# Antibody variants against Rof

The target is Rof, a transcriptional antiterminator from Gammaproteobacteria. Its site combines exposed strands, several arginines and a loop near the C-terminus.

Rof sequence: MSDNPYQPIACGLHESYQYAVMSRTRLNLTWRDDAGQIHQARVLPIDVVTRNKAEYLIVRDPSGEALTVRLDRILGVINLTTGKNLE

Starting antibody Fv: VH: QVQLVQSGAEVKKPGSSVKVSCKASGYTFTDYSLSWVRQAPGQGLEYLGIILPLFGIANYNEKFKGRVTITADKSTSTAYMELSSLRSEDTAVYYCARMVEEPRETPDDKDVWGQGTMVTVSS VL: DVVMTQSPLSLPVTLGQPASISCRSSQSLLDDEGDNILYWFQQRPGQSPRRLIYKASNLDSGVPDRFSGSGSGTDFTLKISRVEAEDVGVYYCMQGLTIPDTFGQGTKLEIK

The two are predicted to dock like this:
């Protein structure tokens, strides 16, 4: 029911998501949903979008389904090509 | 050079717990995820779980839910796997491994496996 | 979980002859970029596993070119064009598309 207000992430990290979209880099993404439950999936980033003063990463999961994750709810991101944290 | 060095062999009684360590060197421990895999004698490989050391977040194979705990100590660059309520079928070699999807030509980008830790569960 | 099924489970081969190992997954391993997220490992007796093939068909660094991988979607094959004594061991396929990683049962390659 209630949503926490969006807290903008660092500009450098935002740029890293945009670069991962452009380079089509698979990510290991860890995030918290609205109920506070933690999820982890290997995803392909499709886009970074802004809606209602919040920023989102649009990703595709292994089944081909699109997911929308608010950037400030992302807890950790690994670049699967290199095995390193996304920076 | 990149290395994963595991703790020594252990003999345990049923119902007890074991904690296996995996010390990383030659790379930045918090930059990479680390996986745990086991192999019972004469059997295949079986995935236990993975940890993201920077965040301390682990994910587990559902088969071991409630019995396995994977942790990391960033200050010592060491990951741990603890398996509780041991049974004789938990007798296996336990491996830690750092894996990447695409190897590059640098040493930092290749897969690395620990040497394995034999855990024997017997009464 | 994605189930990985290997055949045969035991593979006796004469030195110098070819060997072929099949791996089938319960769901497609293709990602959106057209890559198959399928790996082949070799485990020699008494050693830790070693990756041979990444993304179904790409040889890992230092792996002899007598090894090759092929297949797409759900059906994959590892081939050794001429088996050598050092190839004795167990071969595993593994999928890395979805968490958790899952392995085939293994194929034990022996020299007859």
């Amino acid at each position: 029911m209630s949503d926490n207000p969006y807290q903008p992430i660092a500009c450098g990290l935002h740029e890293s998501y945009q670069y991962a979209v452009m380079s089509r880099t698979r990510l290991n993404l860890t995030w918290r949903d609205d109920a506070g439950q933690i999820h982890q999936a290997r995803v392909l980033p499709i886009d970074v979008v802004t809606r209602n003063k919040a920023e989102y990463l649009i990703v595709r999961d292994p089944s081909g389904e699109a997911l929308t994750v608010r950037l400030d709810r992302i807890l950790g991101v690994i670049n699967l090509t290199t095995g390193k944290n996304l920076e | 050079q990149v290395q994963l060095v595991q703790s020594g062999a252990e003999v345990k009684k049923p119902g007890s717990s074991v904690k296996v360590s995996c010390k990383a060197s030659g790379y930045t421990f918090t930059d990479y995820s680390l996986s745990w895999v086991r192999q019972a004698p004469g059997q295949g490989l079986e995935y236990l779980g993975i940890i993201l050391p920077l965040f301390g977040i682990a994910n587990y194979n559902e088969k071991f839910k409630g019995r396995v705990t994977i942790t990391a100590d960033k200050s010592t660059s060491t990951a741990y796997m603890e398996l509780s309520s041991l049974r004789s079928e938990d007798t296996a070699v336990y491996y830690c491994a750092r894996m990447v999807e695409e190897p590059r030509e640098t040493p930092d980008d290749k897969d690395v496996w620990g040497q394995g830790t034999m855990v024997t569960v017997s009464s | 979980d994605v189930v990985m099924t290997q055949s045969p489970l035991s593979l006796p081969v004469t030195l110098g002859q070819p060997a072929s190992i099949s791996c089938r997954s319960s769901q497609s391993l293709l990602d959106d970029e057209g890559d198959n997220i399928l790996y082949w490992f070799q485990q020699r007796p008494g050693q830790s596993p070693r990756r041979l093939i990444y993304k179904a068909s790409n040889l890992d660094s230092g792996v002899p070119d007598r090894f090759s991988g092929s297949g797409s979607g759900t059906d994959f094959t590892l081939k050794i064009s001429r088996v050598e004594a050092e190839d004795v061991g167990v071969y595993y396929c593994m999928q890395g598309l979805t968490i958790p990683d899952t392995f085939g049962q293994g194929t034990k390659l022996e020299i007859k």

All structures and binding outcomes here are computational estimates, with no measurements behind them. Numbering runs sequentially along each chain.

Initially, the heavy chain covers Rof Leu75 through Asn85, while the light chain meets Rof Arg24, Arg26, Arg42 and Arg60. Each mutant is built on and compared with the incumbent, the best design so far.

## Heavy-chain p.Glu101Trp

What happens when tryptophan replaces this CDR-H3 glutamate?

Result: Predicted affinity increases greatly, and the mutant becomes the incumbent. Tryptophan keeps the packing and backbone hydrogen bond with Rof Leu80 but gives up a salt bridge to Rof Arg26. Heavy-chain Glu102 takes over that bridge, so the loop may gain nonpolar surface without sacrificing charge pairing.

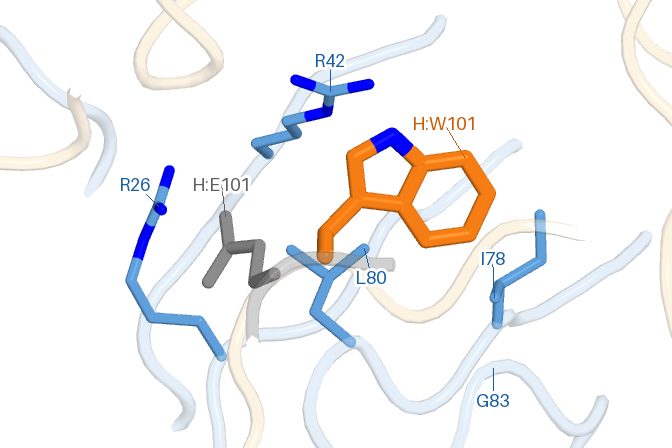
Heavy-chain p.Glu101Trp is shown with the old side chain gray, the new one orange, and Rof residues including Arg26 and Leu80 blue. Only one of the repeated predictions is pictured each time, with dashes for its possible hydrogen bonds; the text counts only contacts that most of the models share.

## Heavy-chain p.Asp31Ser and p.Arg104Glu

How does removing a CDR-H1 charge and reversing one in CDR-H3 fare?

Result: Predicted binding is much weaker. Ser31 retains the backbone bond to Rof Asn85 and removes a like charge near Rof Glu87. However, Glu104 loses arginine's hydrogen bonds to the backbone of Rof Ser23 and Arg24, a plausible cost.

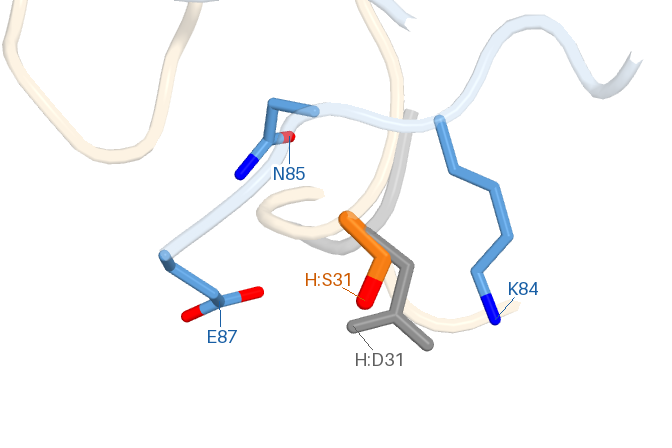
Heavy-chain p.Asp31Ser appears beside Rof Lys84, Asn85 and Glu87.

## Heavy-chain p.Trp101Glu and light-chain p.Glu33Gly

What if glutamate returns to CDR-H3 while CDR-L1 takes a glycine?

Result: The mutant ranks far lower. The salt bridge to Rof Arg26 shifts from heavy-chain Glu102 back to Glu101. Glycine forfeits the bridge to Rof Arg24 and contact with Rof Leu44.

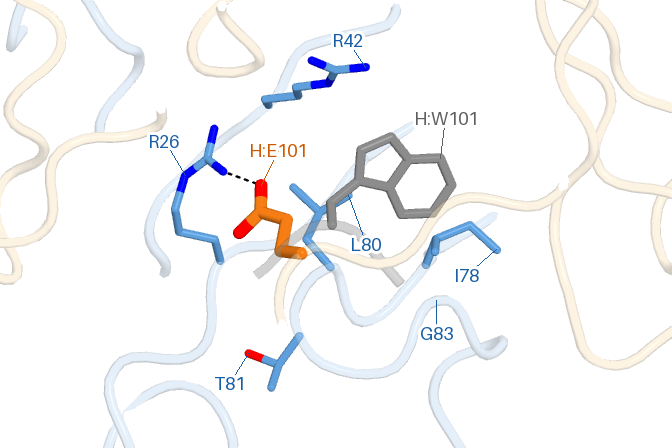
Heavy-chain p.Trp101Glu is drawn with Rof Arg26, Leu80 and Thr81.

## Light-chain p.Ile99Phe

Does an aromatic ring suit this CDR-L3 position?

Result: Predicted affinity decreases. Isoleucine lies against Rof Gln40, Ala41 and Arg42, whereas phenylalanine keeps only Gln40, suggesting a poorer fit in this setting.

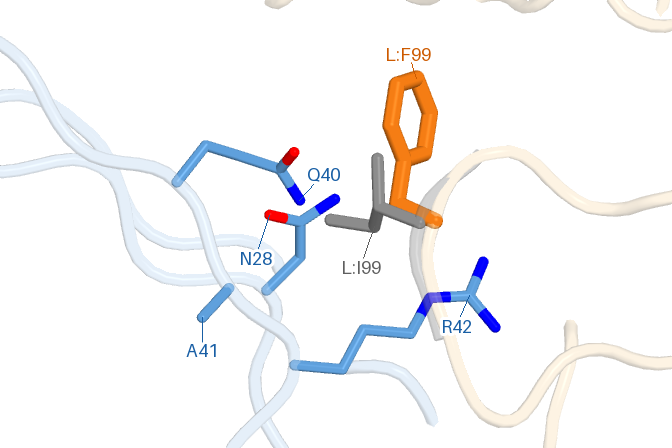
Light-chain p.Ile99Phe appears with Rof Gln40, Ala41 and Arg42.

## Heavy-chain p.Thr30Arg and p.Arg104Tyr

What follows when CDR-H1 gains an arginine and CDR-H3 trades one for tyrosine?

Result: This is a much poorer predicted binder. Arg30 gains a backbone hydrogen bond to Rof Asn85, but Tyr104 loses the bonds to Rof Ser23 and Arg24 and only grazes Rof Thr81.

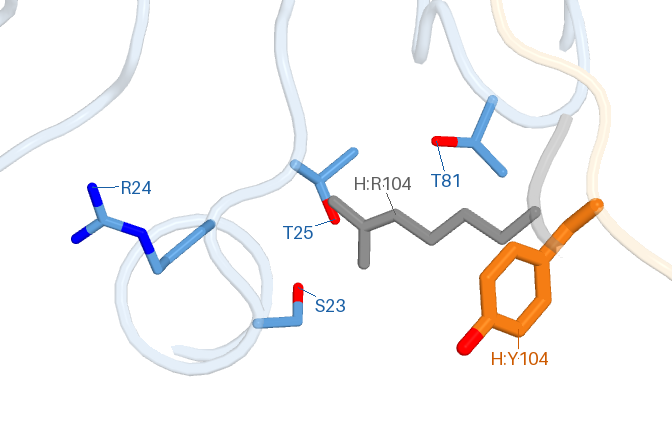
Heavy-chain p.Arg104Tyr is shown near Rof Ser23, Arg24 and Thr81.

## Heavy-chain p.Trp101Glu and light-chain p.Ile99Phe

How do these CDR-H3 and CDR-L3 changes behave together?

Result: The pair ranks far worse. Glu101 pairs with Rof Arg26, while heavy-chain Glu102 loses that bridge and its backbone bond to Rof Leu80. Of isoleucine's three partners, phenylalanine retains only Rof Arg42.

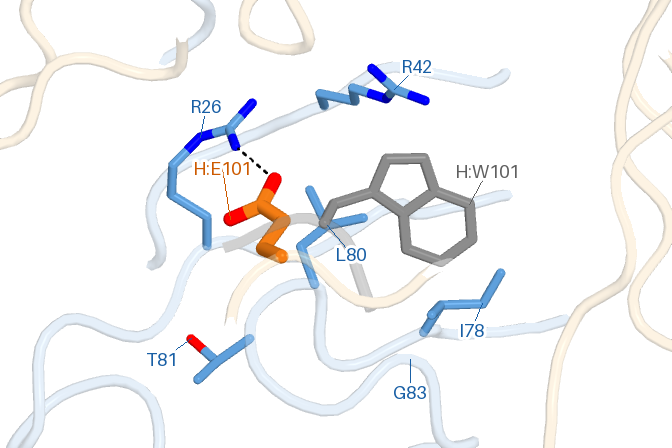
Heavy-chain p.Trp101Glu appears among Rof Arg26, Arg42 and Leu80.

## Heavy-chain p.Ile57Tyr and p.Glu102Met

What do tyrosine in CDR-H2 and methionine in CDR-H3 do?

Result: Predicted binding is weaker. Tyrosine rests on Rof Leu75, as isoleucine does. Methionine preserves packing against Rof Arg26 and Leu80 but cannot form a salt bridge. Light-chain Asp35 picks up Rof Arg26, apparently without fully compensating.

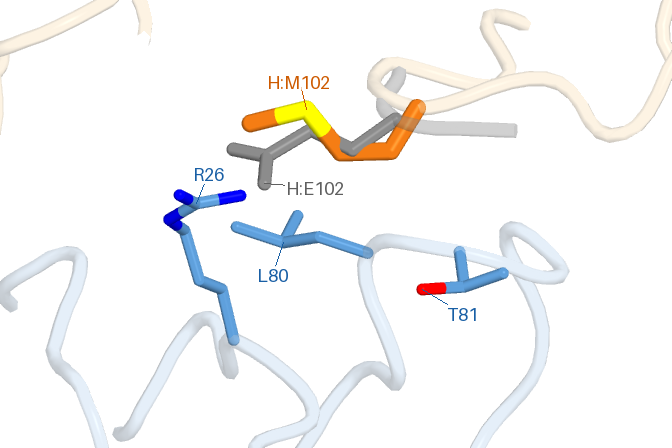
Heavy-chain p.Glu102Met is drawn beside Rof Arg26, Leu80 and Thr81.

## Heavy-chain p.Leu52Asn

How does a polar amide compare with this CDR-H2 leucine?

Result: Predicted affinity decreases sharply. Asparagine exchanges packing on Rof Gly76 and Ile78 for a hydrogen bond to Rof Asn85, and heavy-chain Asn59 loses its bond to Rof Thr30. Here the new bond seems not to repay those losses.

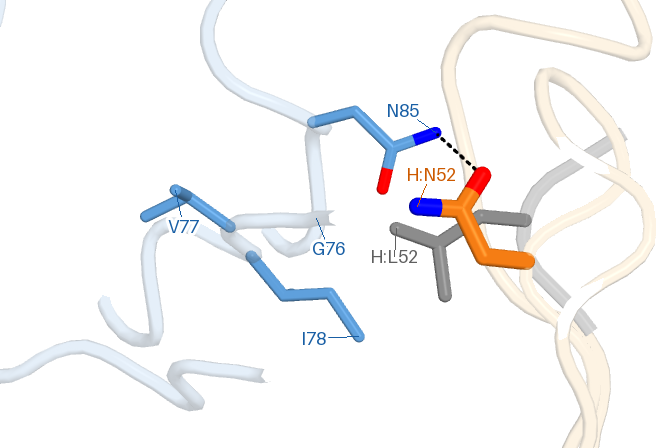
Heavy-chain p.Leu52Asn appears with Rof Gly76, Ile78 and Asn85.

## Heavy-chain p.Leu52Arg and light-chain p.Ile99Val

What about a long, charged residue in CDR-H2 and a smaller one in CDR-L3?

Result: The mutant ranks much lower. The original leucine touches Rof Gly76 and Ile78, and the isoleucine Rof Gln40 through Arg42. The mutant cannot be placed reliably, so no new contacts explain the drop.

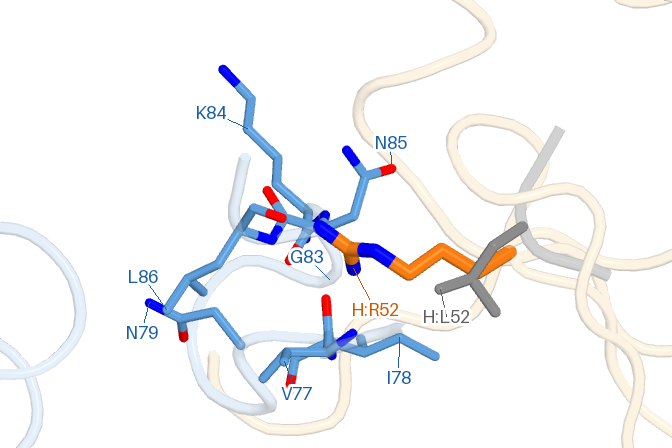
Heavy-chain p.Leu52Arg is overlaid on the incumbent's pose near Rof Ile78 and Asn85.

## Heavy-chain p.Trp101Glu and light-chain p.Leu97Ile

What if the CDR-H3 glutamate comes with a differently branched CDR-L3 residue?

Result: Predicted binding is far weaker. Glu101 again replaces heavy-chain Glu102 at Rof Arg26. Isoleucine maintains contact with Rof Pro62 but lacks leucine's backbone hydrogen bond to Rof Arg26.

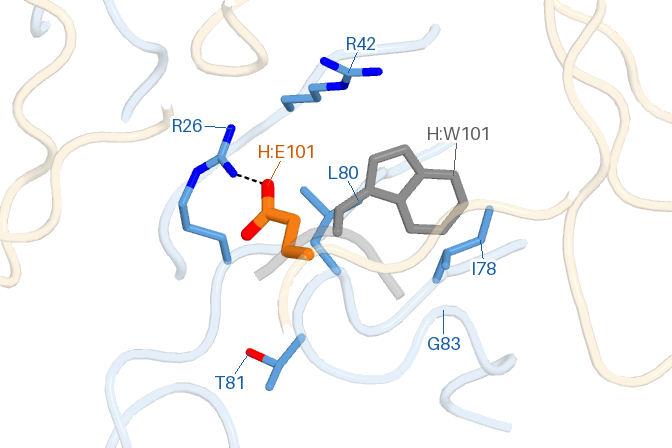
Heavy-chain p.Trp101Glu is shown with Rof Arg26, Ile78 and Leu80.

## Heavy-chain p.Arg104Glu and light-chain p.Ile99Asn

How does a CDR-H3 charge reversal combine with a CDR-L3 amide?

Result: The combination ranks worse. Glu104 drops the bonds to Rof Ser23 and Arg24. Asparagine swaps isoleucine's packing for a hydrogen bond to the Rof Gln40 backbone, and the salt bridge with Rof Arg42 passes from light-chain Asp101 to heavy-chain Glu102.

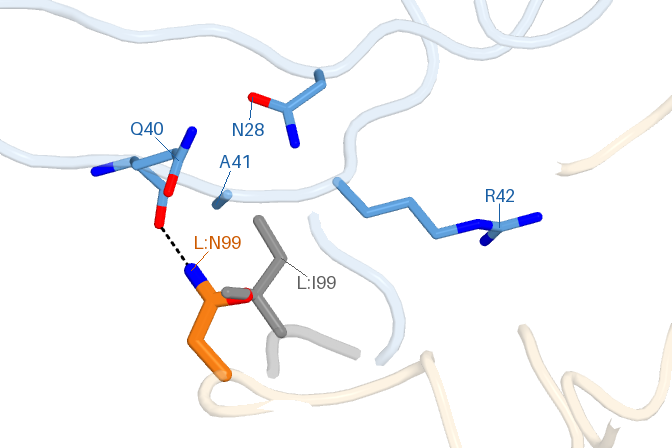
Light-chain p.Ile99Asn appears beside Rof Gln40, Ala41 and Arg42.

## Heavy-chain p.Tyr32Gln and p.Glu102Gln

What happens with glutamine in both CDR-H1 and CDR-H3?

Result: Predicted affinity falls steeply. Gln32 hydrogen-bonds to the Rof Thr82 backbone but loses tyrosine's contact with Rof Gly83. Neutral Gln102 holds on to Rof Leu80 while surrendering both packing and charge pairing with Rof Arg26.

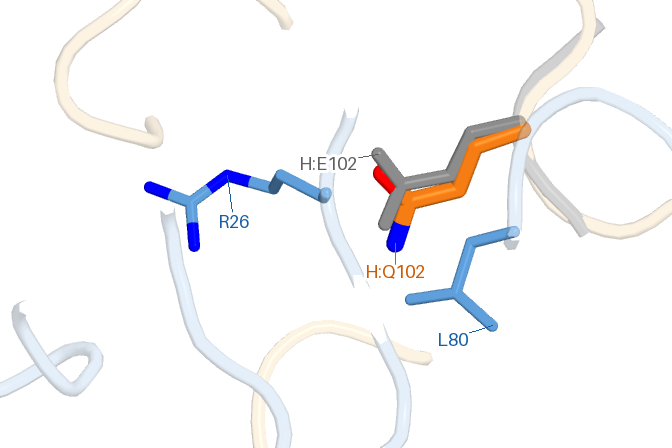
Heavy-chain p.Glu102Gln is drawn with Rof Arg26 and Leu80.

## Heavy-chain p.Leu52Asn and light-chain p.Glu33Asn

What happens with asparagine in both CDR-H2 and CDR-L1?

Result: Predicted binding is stronger, and both changes enter the incumbent. Heavy-chain Asn52 leaves Rof Gly76 and Ile78 to pack against and hydrogen-bond with Rof Asn85, which also bonds to heavy-chain Ser33. Light-chain Asn33 replaces the salt bridge to Rof Arg24 with hydrogen bonds to its side chain and backbone. Since the heavy-chain change alone ranks far lower, the light-chain change appears to tip the balance, though it is untested by itself.

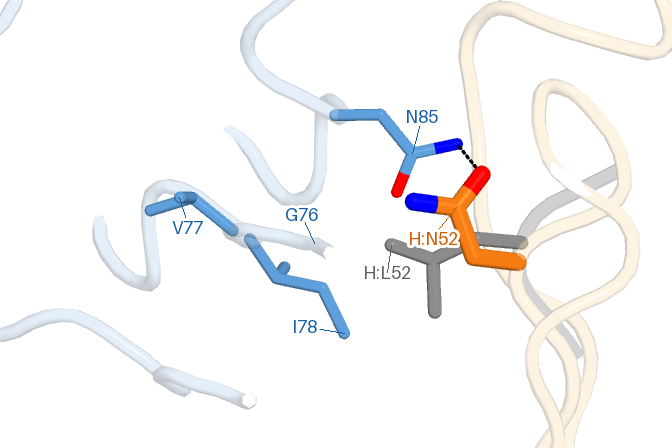
Heavy-chain p.Leu52Asn is shown near Rof Val77, Ile78 and Asn85.

## Heavy-chain p.Trp101Glu

How does the new incumbent respond to glutamate at this CDR-H3 position?

Result: It becomes a far poorer predicted binder. Glutamate bridges to Rof Arg26 but lacks tryptophan's contact with Rof Arg42, and heavy-chain Glu102 loses its hold on Rof Arg26. Aromatic bulk seems more useful here than charge.

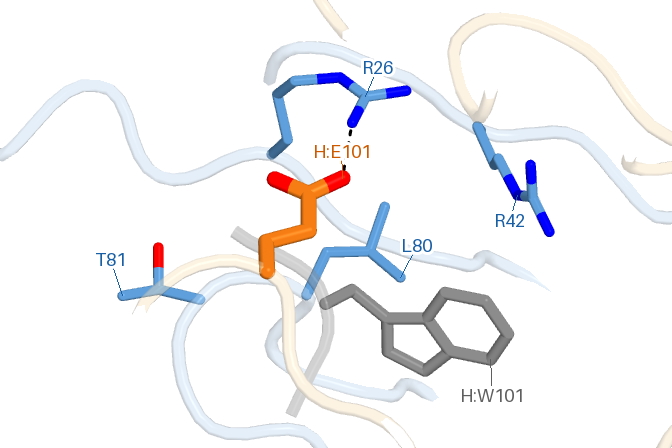
Heavy-chain p.Trp101Glu appears with Rof Arg26, Arg42 and Leu80.

## Heavy-chain p.Ser33Gly and p.Trp101Glu

What if a CDR-H1 glycine accompanies that glutamate?

Result: This mutant ranks far lower. Glycine loses serine's packing on Rof Ile78 and hydrogen bond to Rof Asn85. Glu101 again gives up Rof Arg42 and takes Rof Arg26 from heavy-chain Glu102.

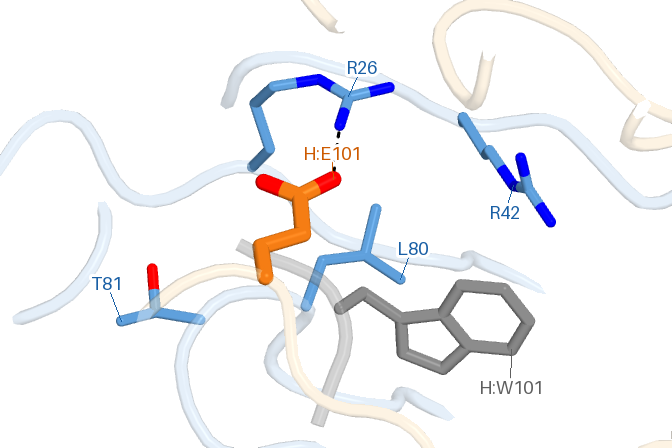
Heavy-chain p.Trp101Glu is drawn near Rof Arg26, Arg42 and Thr81.

## Heavy-chain p.Asn52Thr and light-chain p.Gly96Trp

How do threonine in CDR-H2 and a large ring in CDR-L3 fare?

Result: Predicted affinity decreases greatly. Threonine only brushes Rof Asn85, losing asparagine's hydrogen bond. Tryptophan keeps glycine's backbone bond to Rof Arg42 and adds packing on Rof Arg26 and Leu80, but may crowd heavy-chain Glu102, which stops packing against that Arg26.

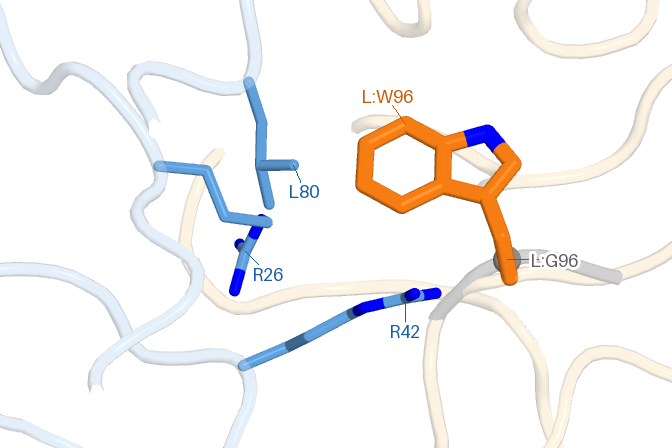
Light-chain p.Gly96Trp appears among Rof Arg26, Arg42 and Leu80.

## Heavy-chain p.Pro53Thr and light-chain p.Ile99Phe

What comes of replacing a CDR-H2 proline while placing phenylalanine in CDR-L3?

Result: The mutant ranks higher and becomes the incumbent. Threonine hydrogen-bonds to Rof Asn85, which proline scarcely reaches. Heavy-chain Ser33 and Asn52 release their bonds to that residue, and Ser33 bonds to the Rof Gly83 backbone. Phenylalanine retains Rof Gln40 and Arg42 but not Ala41. Its earlier loss alone hints that threonine helps, but the background differs, so neither change is isolated.

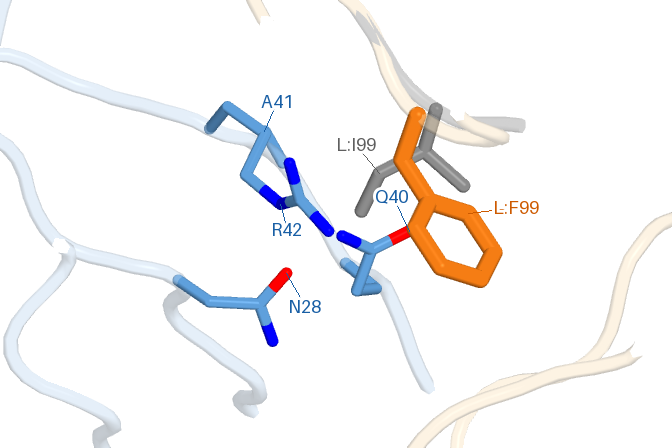
Light-chain p.Ile99Phe is shown beside Rof Asn28, Gln40 and Arg42.

## The overall best design

The best design carries heavy-chain p.Leu52Asn, p.Pro53Thr and p.Glu101Trp with light-chain p.Glu33Asn and p.Ile99Phe. It ranks far above the start, and its interface is confidently predicted.

Final sequence: VH: QVQLVQSGAEVKKPGSSVKVSCKASGYTFTDYSLSWVRQAPGQGLEYLGIINTLFGIANYNEKFKGRVTITADKSTSTAYMELSSLRSEDTAVYYCARMVWEPRETPDDKDVWGQGTMVTVSS VL: DVVMTQSPLSLPVTLGQPASISCRSSQSLLDDNGDNILYWFQQRPGQSPRRLIYKASNLDSGVPDRFSGSGSGTDFTLKISRVEAEDVGVYYCMQGLTFPDTFGQGTKLEIK

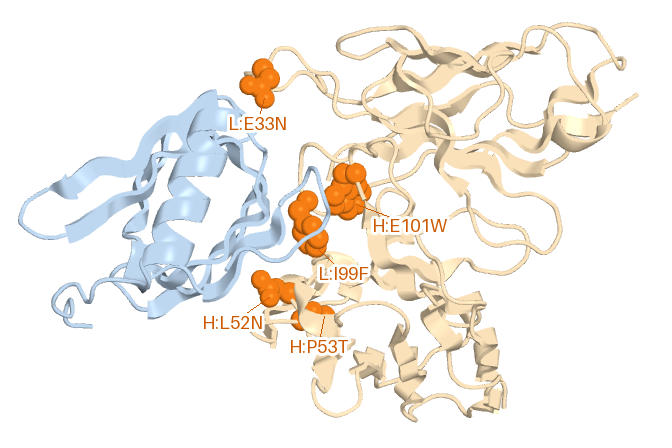
The whole complex shows Rof in pale blue and the antibody in pale orange, with side chains that differ from the start as orange spheres.

## What does Rof want from a binder?

In CDR-H3, the predictions favor heavy-chain Trp101 against Rof Leu80 and Thr81. Every mutant restoring glutamate there ranks far lower, despite its salt bridge. They also favor keeping heavy-chain Glu102 and Arg104, although these are changed only in pairs, and their earlier bonds to Rof Ser23, Arg24 and Arg26 are absent from the final model.

Around Rof Ile78 and Asn85, the favored arrangement combines packing from heavy-chain Tyr32, Ile50 and Leu54 with hydrogen bonds from the small, polar heavy-chain Ser33, Asn52 and Thr53. On the light chain, Asp32 and Asp101 supply negative charge for Rof Arg60 and Arg42. Light-chain Asn33 offers an amide to Rof Arg24, and a nonpolar residue at light-chain position 99 covers Rof Gln40 and Arg42.

Paired changes caution against glycine at position 33 of either chain, arginine or threonine at heavy-chain position 52, and bulk at light-chain position 96. Context matters too: heavy-chain Asn52 and light-chain Phe99 each weaken predicted binding when introduced alone, yet both belong to the combination the predictions favor most.